# Side-chain swaps in a nanobody against signal recognition particle 19 kDa protein

The target is the signal recognition particle 19 kDa protein of a Candidatus Bathyarchaeota archaeon.

Target sequence: MADRVLKRPGKALIWPVNIDLTKTAGQGRKIRRELCVATPKLQEISRAAESLGLEYEVHKDASRPNSWWDKTGYIIVDKRHNSKRKILEMLASEIKRLRSA

Starting nanobody, numbered sequentially along the chain: QVQLQESGGGVVGPGGSLRLACAFSGRVLSNTQLAWFRQTPGEERDFVAAIIGVRGFTSYGDFVEGRFTITRDNAKNTVNLQMNFLKPEDTADYYCAAYEGGRFNSDYDYWGQGTQVTVSS

The predicted pose of the binder on its target:
């Protein structure tokens, strides 16, 4: 399954739902549930990106078109040499690590 | 402040194997990405492999096709590239690089001097 590419080459748009184990694939989860984290917050995702050395921009108070009522925000990440799926897996794994600290 | 030194290059026949090592010294931050690149004269550097984060996430350039493996040995302060099933097309200078993050569209911050791999036909 191909990763979604942002209109800006080399970047990916990451919503909290993309790695949320409490959500279905139809709701926007993009990786296997076992790789996800429960109810990730935008601040946790940005901290994970910072900890991994990823370049990112935070966009607060945004909502997905299909979930306009849920203003979770998102981040834009420079993928560099990684697929979006790999980025999502790294972010979720790092959140788990940081929650355990 | 990170210093990188490659070793392990040499001459090998097609189908052969080599193991490159990148010794790093200085303070390596937890968010540092470590990578291998290669370059032939007159061409841009090609991405070969990277290892990221405490859990050691890896990614590879498409031309690798499962033939190379990047690993990190924290006890020896090395990042290694195991190269199997080498082809003449793999002939290049191989460089180790480190990226400390935080900047969009940034190049890698530190580079080694390179080690030559030659796959004779």

All structures and binding outcomes here are computed predictions rather than measurements.

## Step 1: N31F, R103Y and F104R

Swapping N31F in CDR1 together with R103Y and F104R in CDR3 is predicted to impair binding. In the starting binder, N31 rests against target L52 and G53, the backbones of R103 and F104 hydrogen-bond to target E55, and the F104 ring lies across target strand residues K11, E55, Y56, E57 and D78. The variant cannot be placed reliably. Losing that ring is a plausible cause, but the swaps are not separated. The starting design remains the running best.

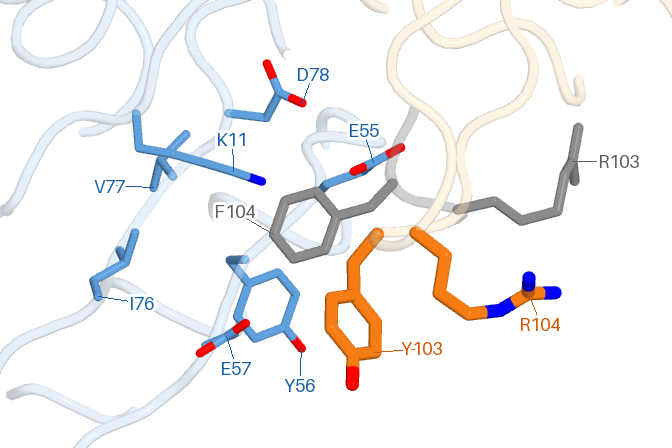
F104R and R103Y near target K11, E55, Y56 and D78, with old side chains gray, new ones orange and target residues blue. Throughout, dashed lines are the polar contacts of just the one model drawn; only those that persist from model to model count as bonds in the text.

## Step 2: G102T

G102T, in CDR3, is inferior by the score and is dropped. The glycine only grazes target E55, yet threonine leaves the model without a dependable pose. The loop may need glycine's small size or backbone freedom here.

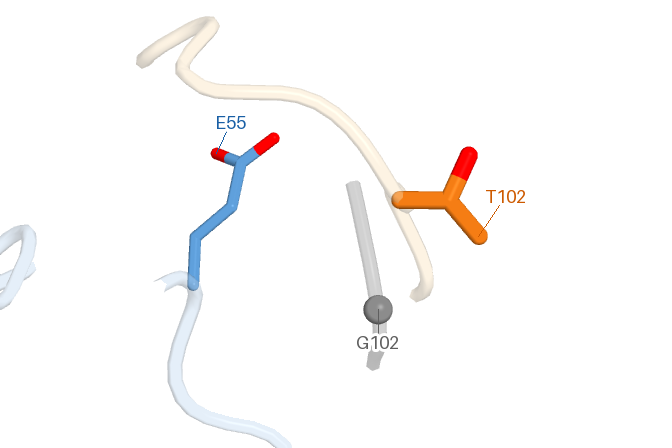
G102T beside target E55.

## Step 3: N31P and G102A

Pairing N31P in CDR1 with G102A in CDR3 is predicted to be harmful. The binder's N31 had lain against target L52 and G53, with G102 brushing E55, but the new contacts are uncertain. Proline restricts the backbone and alanine adds a methyl group, so either could disturb its loop. Neither is kept.

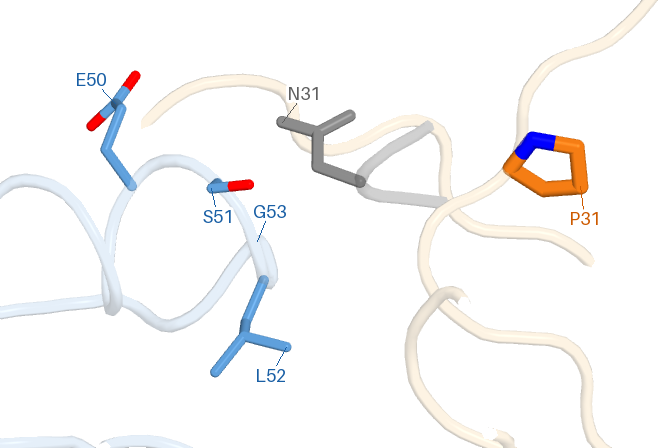
N31P near target E50, S51, L52 and G53, with the variant laid onto the earlier design's pose.

## Step 4: R55Q

The CDR2 swap R55Q is predicted to improve binding greatly. Arginine hydrogen-bonds to S93 on a target helix. Glutamine bonds to both the side chain and backbone of S93, adds a bond to E94, and lies against R97. Its amide can donate and accept hydrogen bonds, and it brings no positive charge toward R97, which probably explains the fit. Elsewhere, binder R45 and W111 come to touch target R4. This becomes the running best.

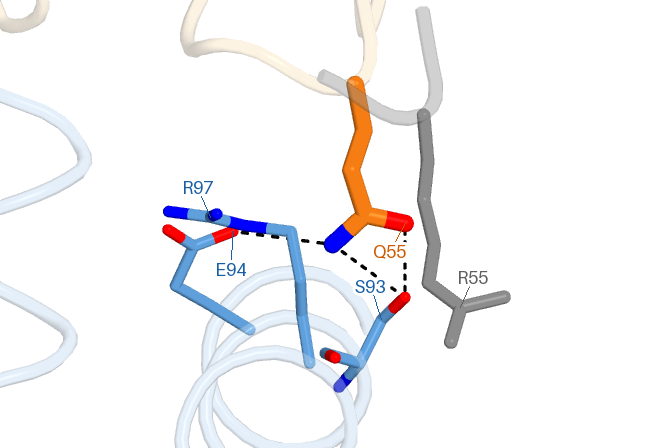
R55Q with target S93, E94 and R97.

## Step 5: Y99N

Y99N, in CDR3, is predicted to be damaging. Tyrosine hydrogen-bonds to target E55 and presses against both E55 and R80, whereas asparagine only skims R80. The shorter side chain appears unable to reach the glutamate. The contacts with target R4 also disappear, and tyrosine stays.

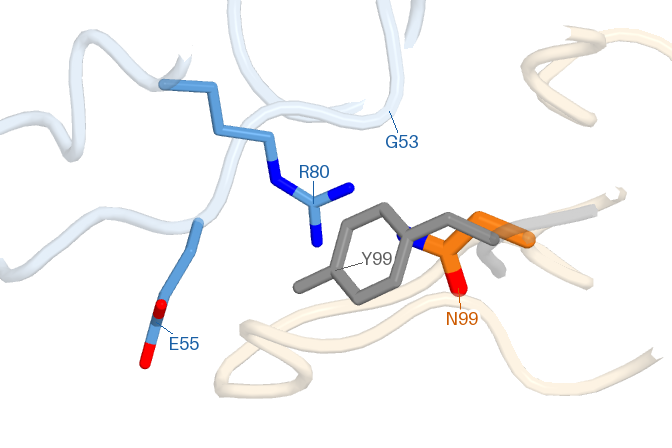
Y99N with target G53, E55 and R80.

## Step 6: F57M, N105Q and Y108W

F57M in CDR2, with N105Q and Y108W in CDR3, is far inferior by the score. In the running best, F57 covers target L52, M90 and S93, the N105 backbone bonds to target E55, and Y108 leans on target L6 and R80. No trustworthy pose emerges for the variant. Flexible methionine may be a poor substitute for a flat ring, though the other swaps could contribute. All are discarded.

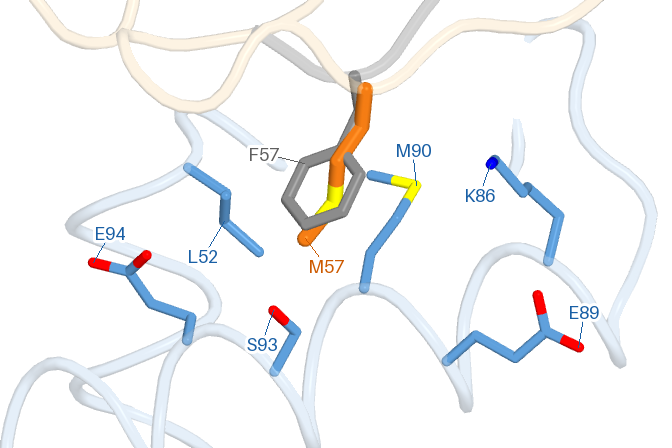
F57M among target L52, K86, M90 and S93.

## Step 7: Q33E

In CDR1, Q33E is predicted to impair binding. Glutamine hydrogen-bonds to the backbone of G53 in a target loop; glutamate instead forms a salt bridge with target R80. A carboxylate cannot donate a hydrogen bond as an amide does, and binder S59 also loses its bond to the target H81 backbone. The salt bridge apparently does not repay these losses, so Q33 stays.

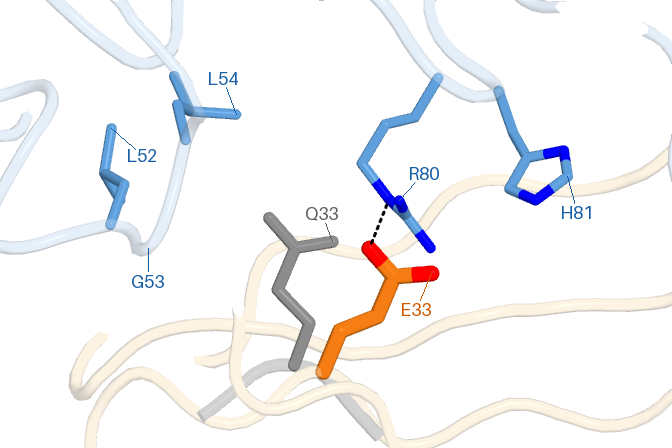
Q33E with target G53, R80 and H81.

## Step 8: Q33N and I52N

Combining Q33N in CDR1 with I52N in CDR2 is predicted to be very damaging. N33 retains the bond to the target G53 backbone. Isoleucine's hydrophobic packing against target L52 and M90, however, gives way to a hydrogen bond from N52 to the L52 backbone. Despite some new packing elsewhere, binder Q55, S59 and Y99 lose hydrogen bonds. A polar group on this greasy patch is the likelier culprit, though it is not tested alone. The pair is set aside.

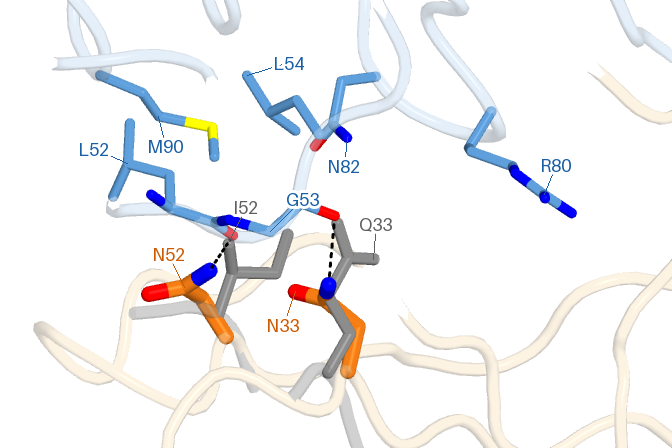
Q33N and I52N near target L52, G53 and M90.

## Step 9: Q55L, Y99R and G101P

Q55L in CDR2, with Y99R and G101P in CDR3, is predicted to be tolerated, leaving the ranking about level. Leucine touches target S93 and R97 but forfeits glutamine's hydrogen bonds. R99 trades tyrosine's hydrogen bond to target E55 for a salt bridge and bonds to the G53 backbone, while sitting near the like-charged R80. P101 rests on target G53, which glycine scarcely reached. Gains and losses may cancel, and the running best is unchanged.

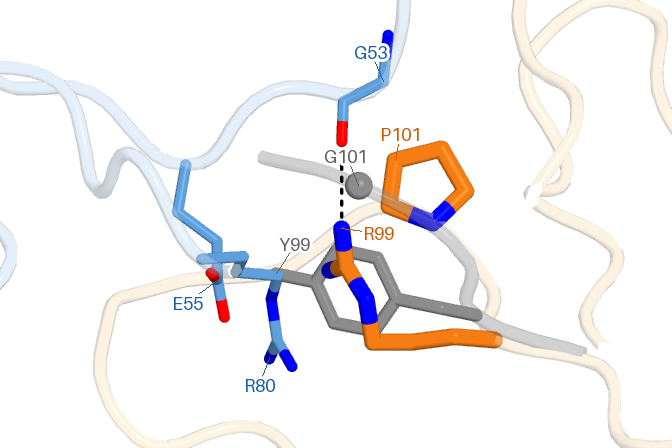
Y99R and G101P with target G53, E55 and R80.

## Step 10: N105R

N105R, in CDR3, is predicted to be harmless but no real gain. The backbone bond to target E55 survives, as it can with different side chains. Arginine adds packing against E55 but brings its charge close to target R80, perhaps offsetting the benefit. It is not adopted.

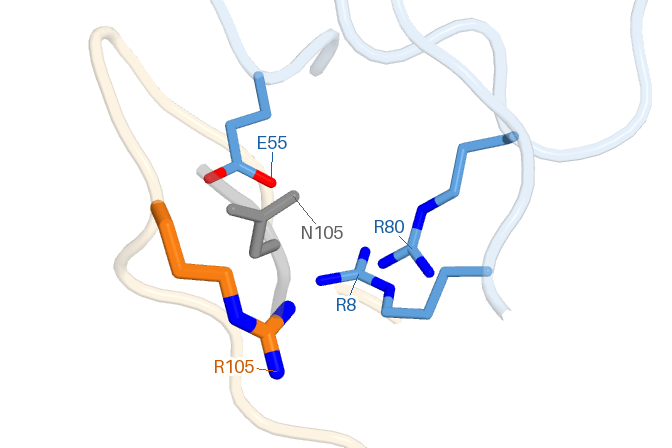
N105R near target R8, E55 and R80, with the old binder laid onto the new pose.

## Step 11: F57V and S106K

Together, F57V in CDR2 and S106K in CDR3 are predicted to impair binding severely. F57 had spanned target L52, M90 and S93, while S106 lightly touched target E55 and R80. The variant has no convincing placement. Valine may be too small to cover the patch, and lysine could be repelled by R80. As in step 6, a design lacking F57 fares very poorly, and both swaps are dropped.

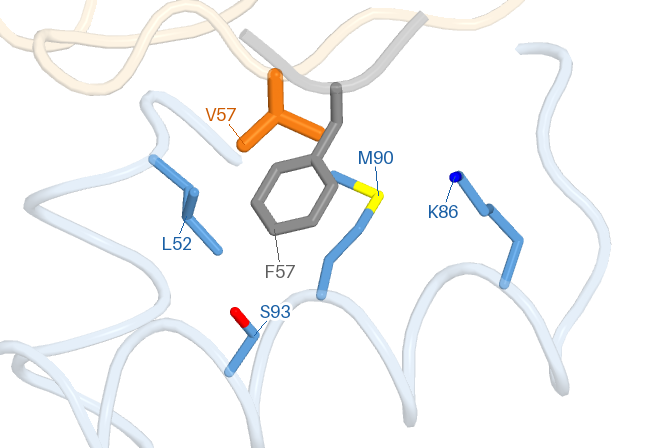
F57V with target L52, K86, M90 and S93.

## Step 12: E100I and F104W

The CDR3 pair E100I and F104W is predicted to be advantageous. Neither residue at binder position 100 makes a lasting target contact. At 104, phenylalanine here touches target K11, E55, Y56 and I76, and the larger tryptophan extends to E57, V77 and D78. Binder Y108 also gains contact with target H81. Broader coverage of the strands may help, but so might an indirect effect of removing the charge at 100. Both swaps enter the running best.

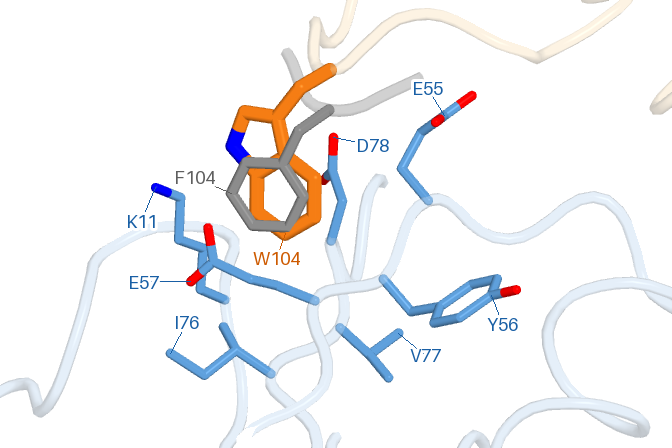
F104W over target K11, E55, Y56, E57, I76, V77 and D78.

## Step 13: Q55L and W104L

With Q55L in CDR2 and W104L in CDR3, the design is inferior by the score. L55 again keeps packing on target S93 and R97 without the hydrogen bonds. L104 holds no stable contact with the strands that tryptophan covered, and the binder shifts position. Since Q55L was tolerated with other partners in step 9, suspicion falls mainly on losing the aromatic ring. Neither swap is retained.

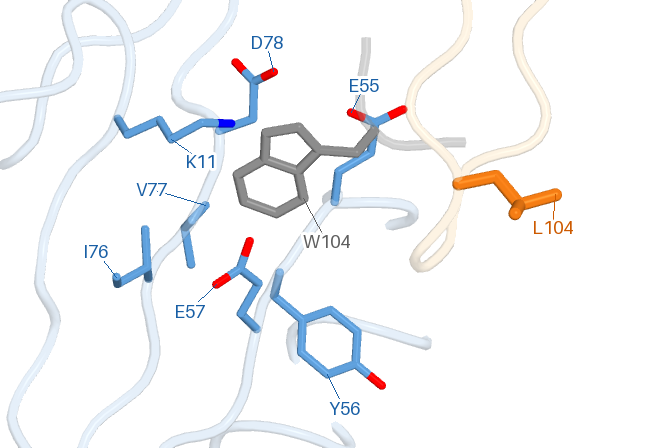
W104L near target K11, E55, Y56, E57, I76, V77 and D78.

## Step 14: G53V

G53V, in the binder's CDR2, is predicted to be highly harmful. Glycine hardly touches target L52, and valine makes no steady contact. The telling change is at nearby binder Q55, which loses its contacts with target S93 and R97 and meets S51 and L52 instead. A branched residue probably reshapes the loop or its seating on the target. Glycine stays.

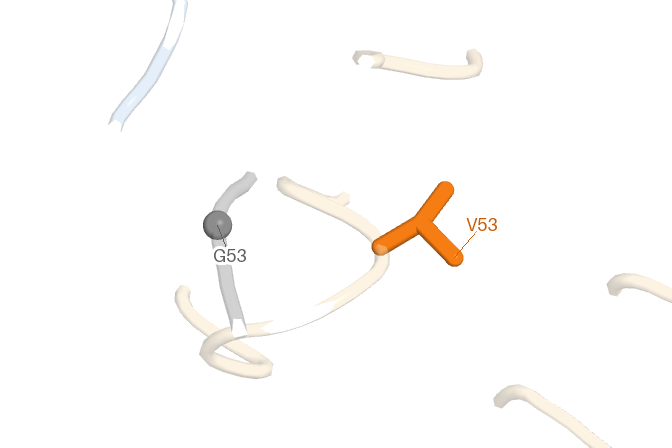
G53V, with the old binder laid onto the new pose and no target residue close enough to draw.

## Step 15: Y99K, W104F and N105S

Making Y99K, W104F and N105S in CDR3 yields a design that is superior by the score. Lysine replaces tyrosine's hydrogen bond to target E55 with a salt bridge, although it lies near R80. F104 covers the same strand residues as tryptophan, suggesting that the larger ring is dispensable. Where N105 had only grazed target D78, the S105 backbone bonds to E55 and R80. Binder G102 also gains a backbone-to-backbone bond with target L54, while S106 loses its bond to R80. The credit cannot be divided, and all these swaps pass into the running best.

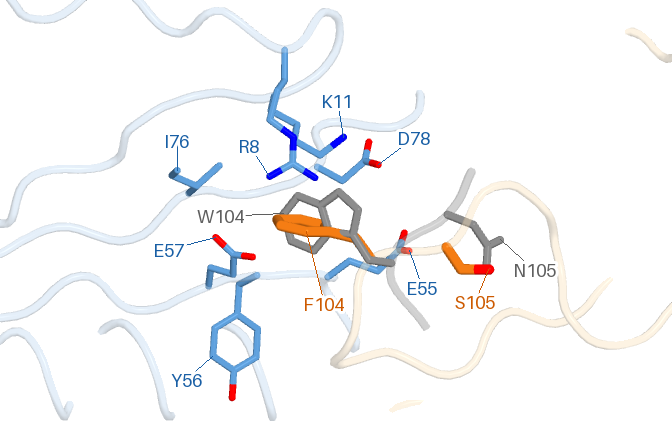
W104F and N105S near target R8, K11, E55, Y56 and D78.

## Step 16: S30H

The CDR1 swap S30H is predicted to be neutral. Serine and histidine alike make only glancing contact with target S51, so this position seems peripheral. A new hydrogen bond from binder S105 to target E55 brings no clear benefit, and the swap is not kept.

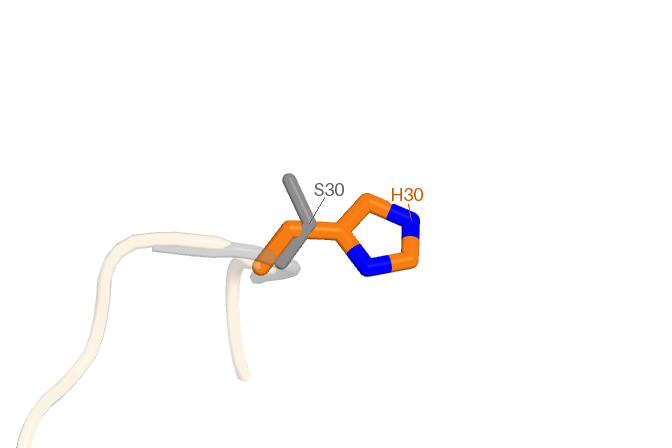
S30H, with no target residue close enough to draw.

## The final design and what the target favors

The best design overall comes from step 15 and carries R55Q, Y99K, E100I and N105S, with position 104 back to phenylalanine. It ranks far above the start, and its interface is predicted with confidence.

Final sequence: QVQLQESGGGVVGPGGSLRLACAFSGRVLSNTQLAWFRQTPGEERDFVAAIIGVQGFTSYGDFVEGRFTITRDNAKNTVNLQMNFLKPEDTADYYCAAKIGGRFSSDYDYWGQGTQVTVSS

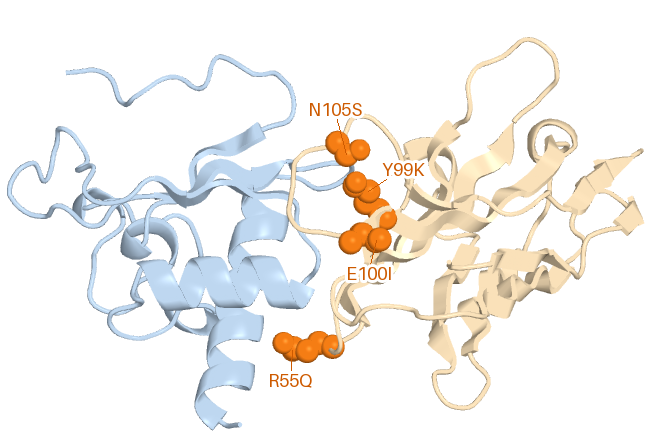
The whole final complex, with the target pale blue, the binder pale orange and side chains that differ from the start as orange spheres.

On the target's helices, the predictions favor hydrophobic cover for L52 and M90, supplied by binder I52 and the ring of F57. Beside this patch, a neutral amide at binder 55 suits target S93, E94 and R97, and R55Q gives the clearest gain from a single swap. Binder Q33 donates a hydrogen bond to the target G53 backbone, while framework F37 and F47 cradle target H81.

On the target's strands, the predictions favor an aromatic residue at binder 104, either phenylalanine or tryptophan, and a side chain at 99 long enough to bond with target E55. CDR3 backbone bonds from G102 and S105 complete this surface. Positions 30 and 105 appear to allow some variety.

The predictions argue against replacing binder glycines 53 and 102, shortening 99 to asparagine, or placing an acid at 33, even one that forms a salt bridge. Designs that make 52 polar or remove the ring at 57 or 104 also fare poorly, although those swaps are seen only alongside others.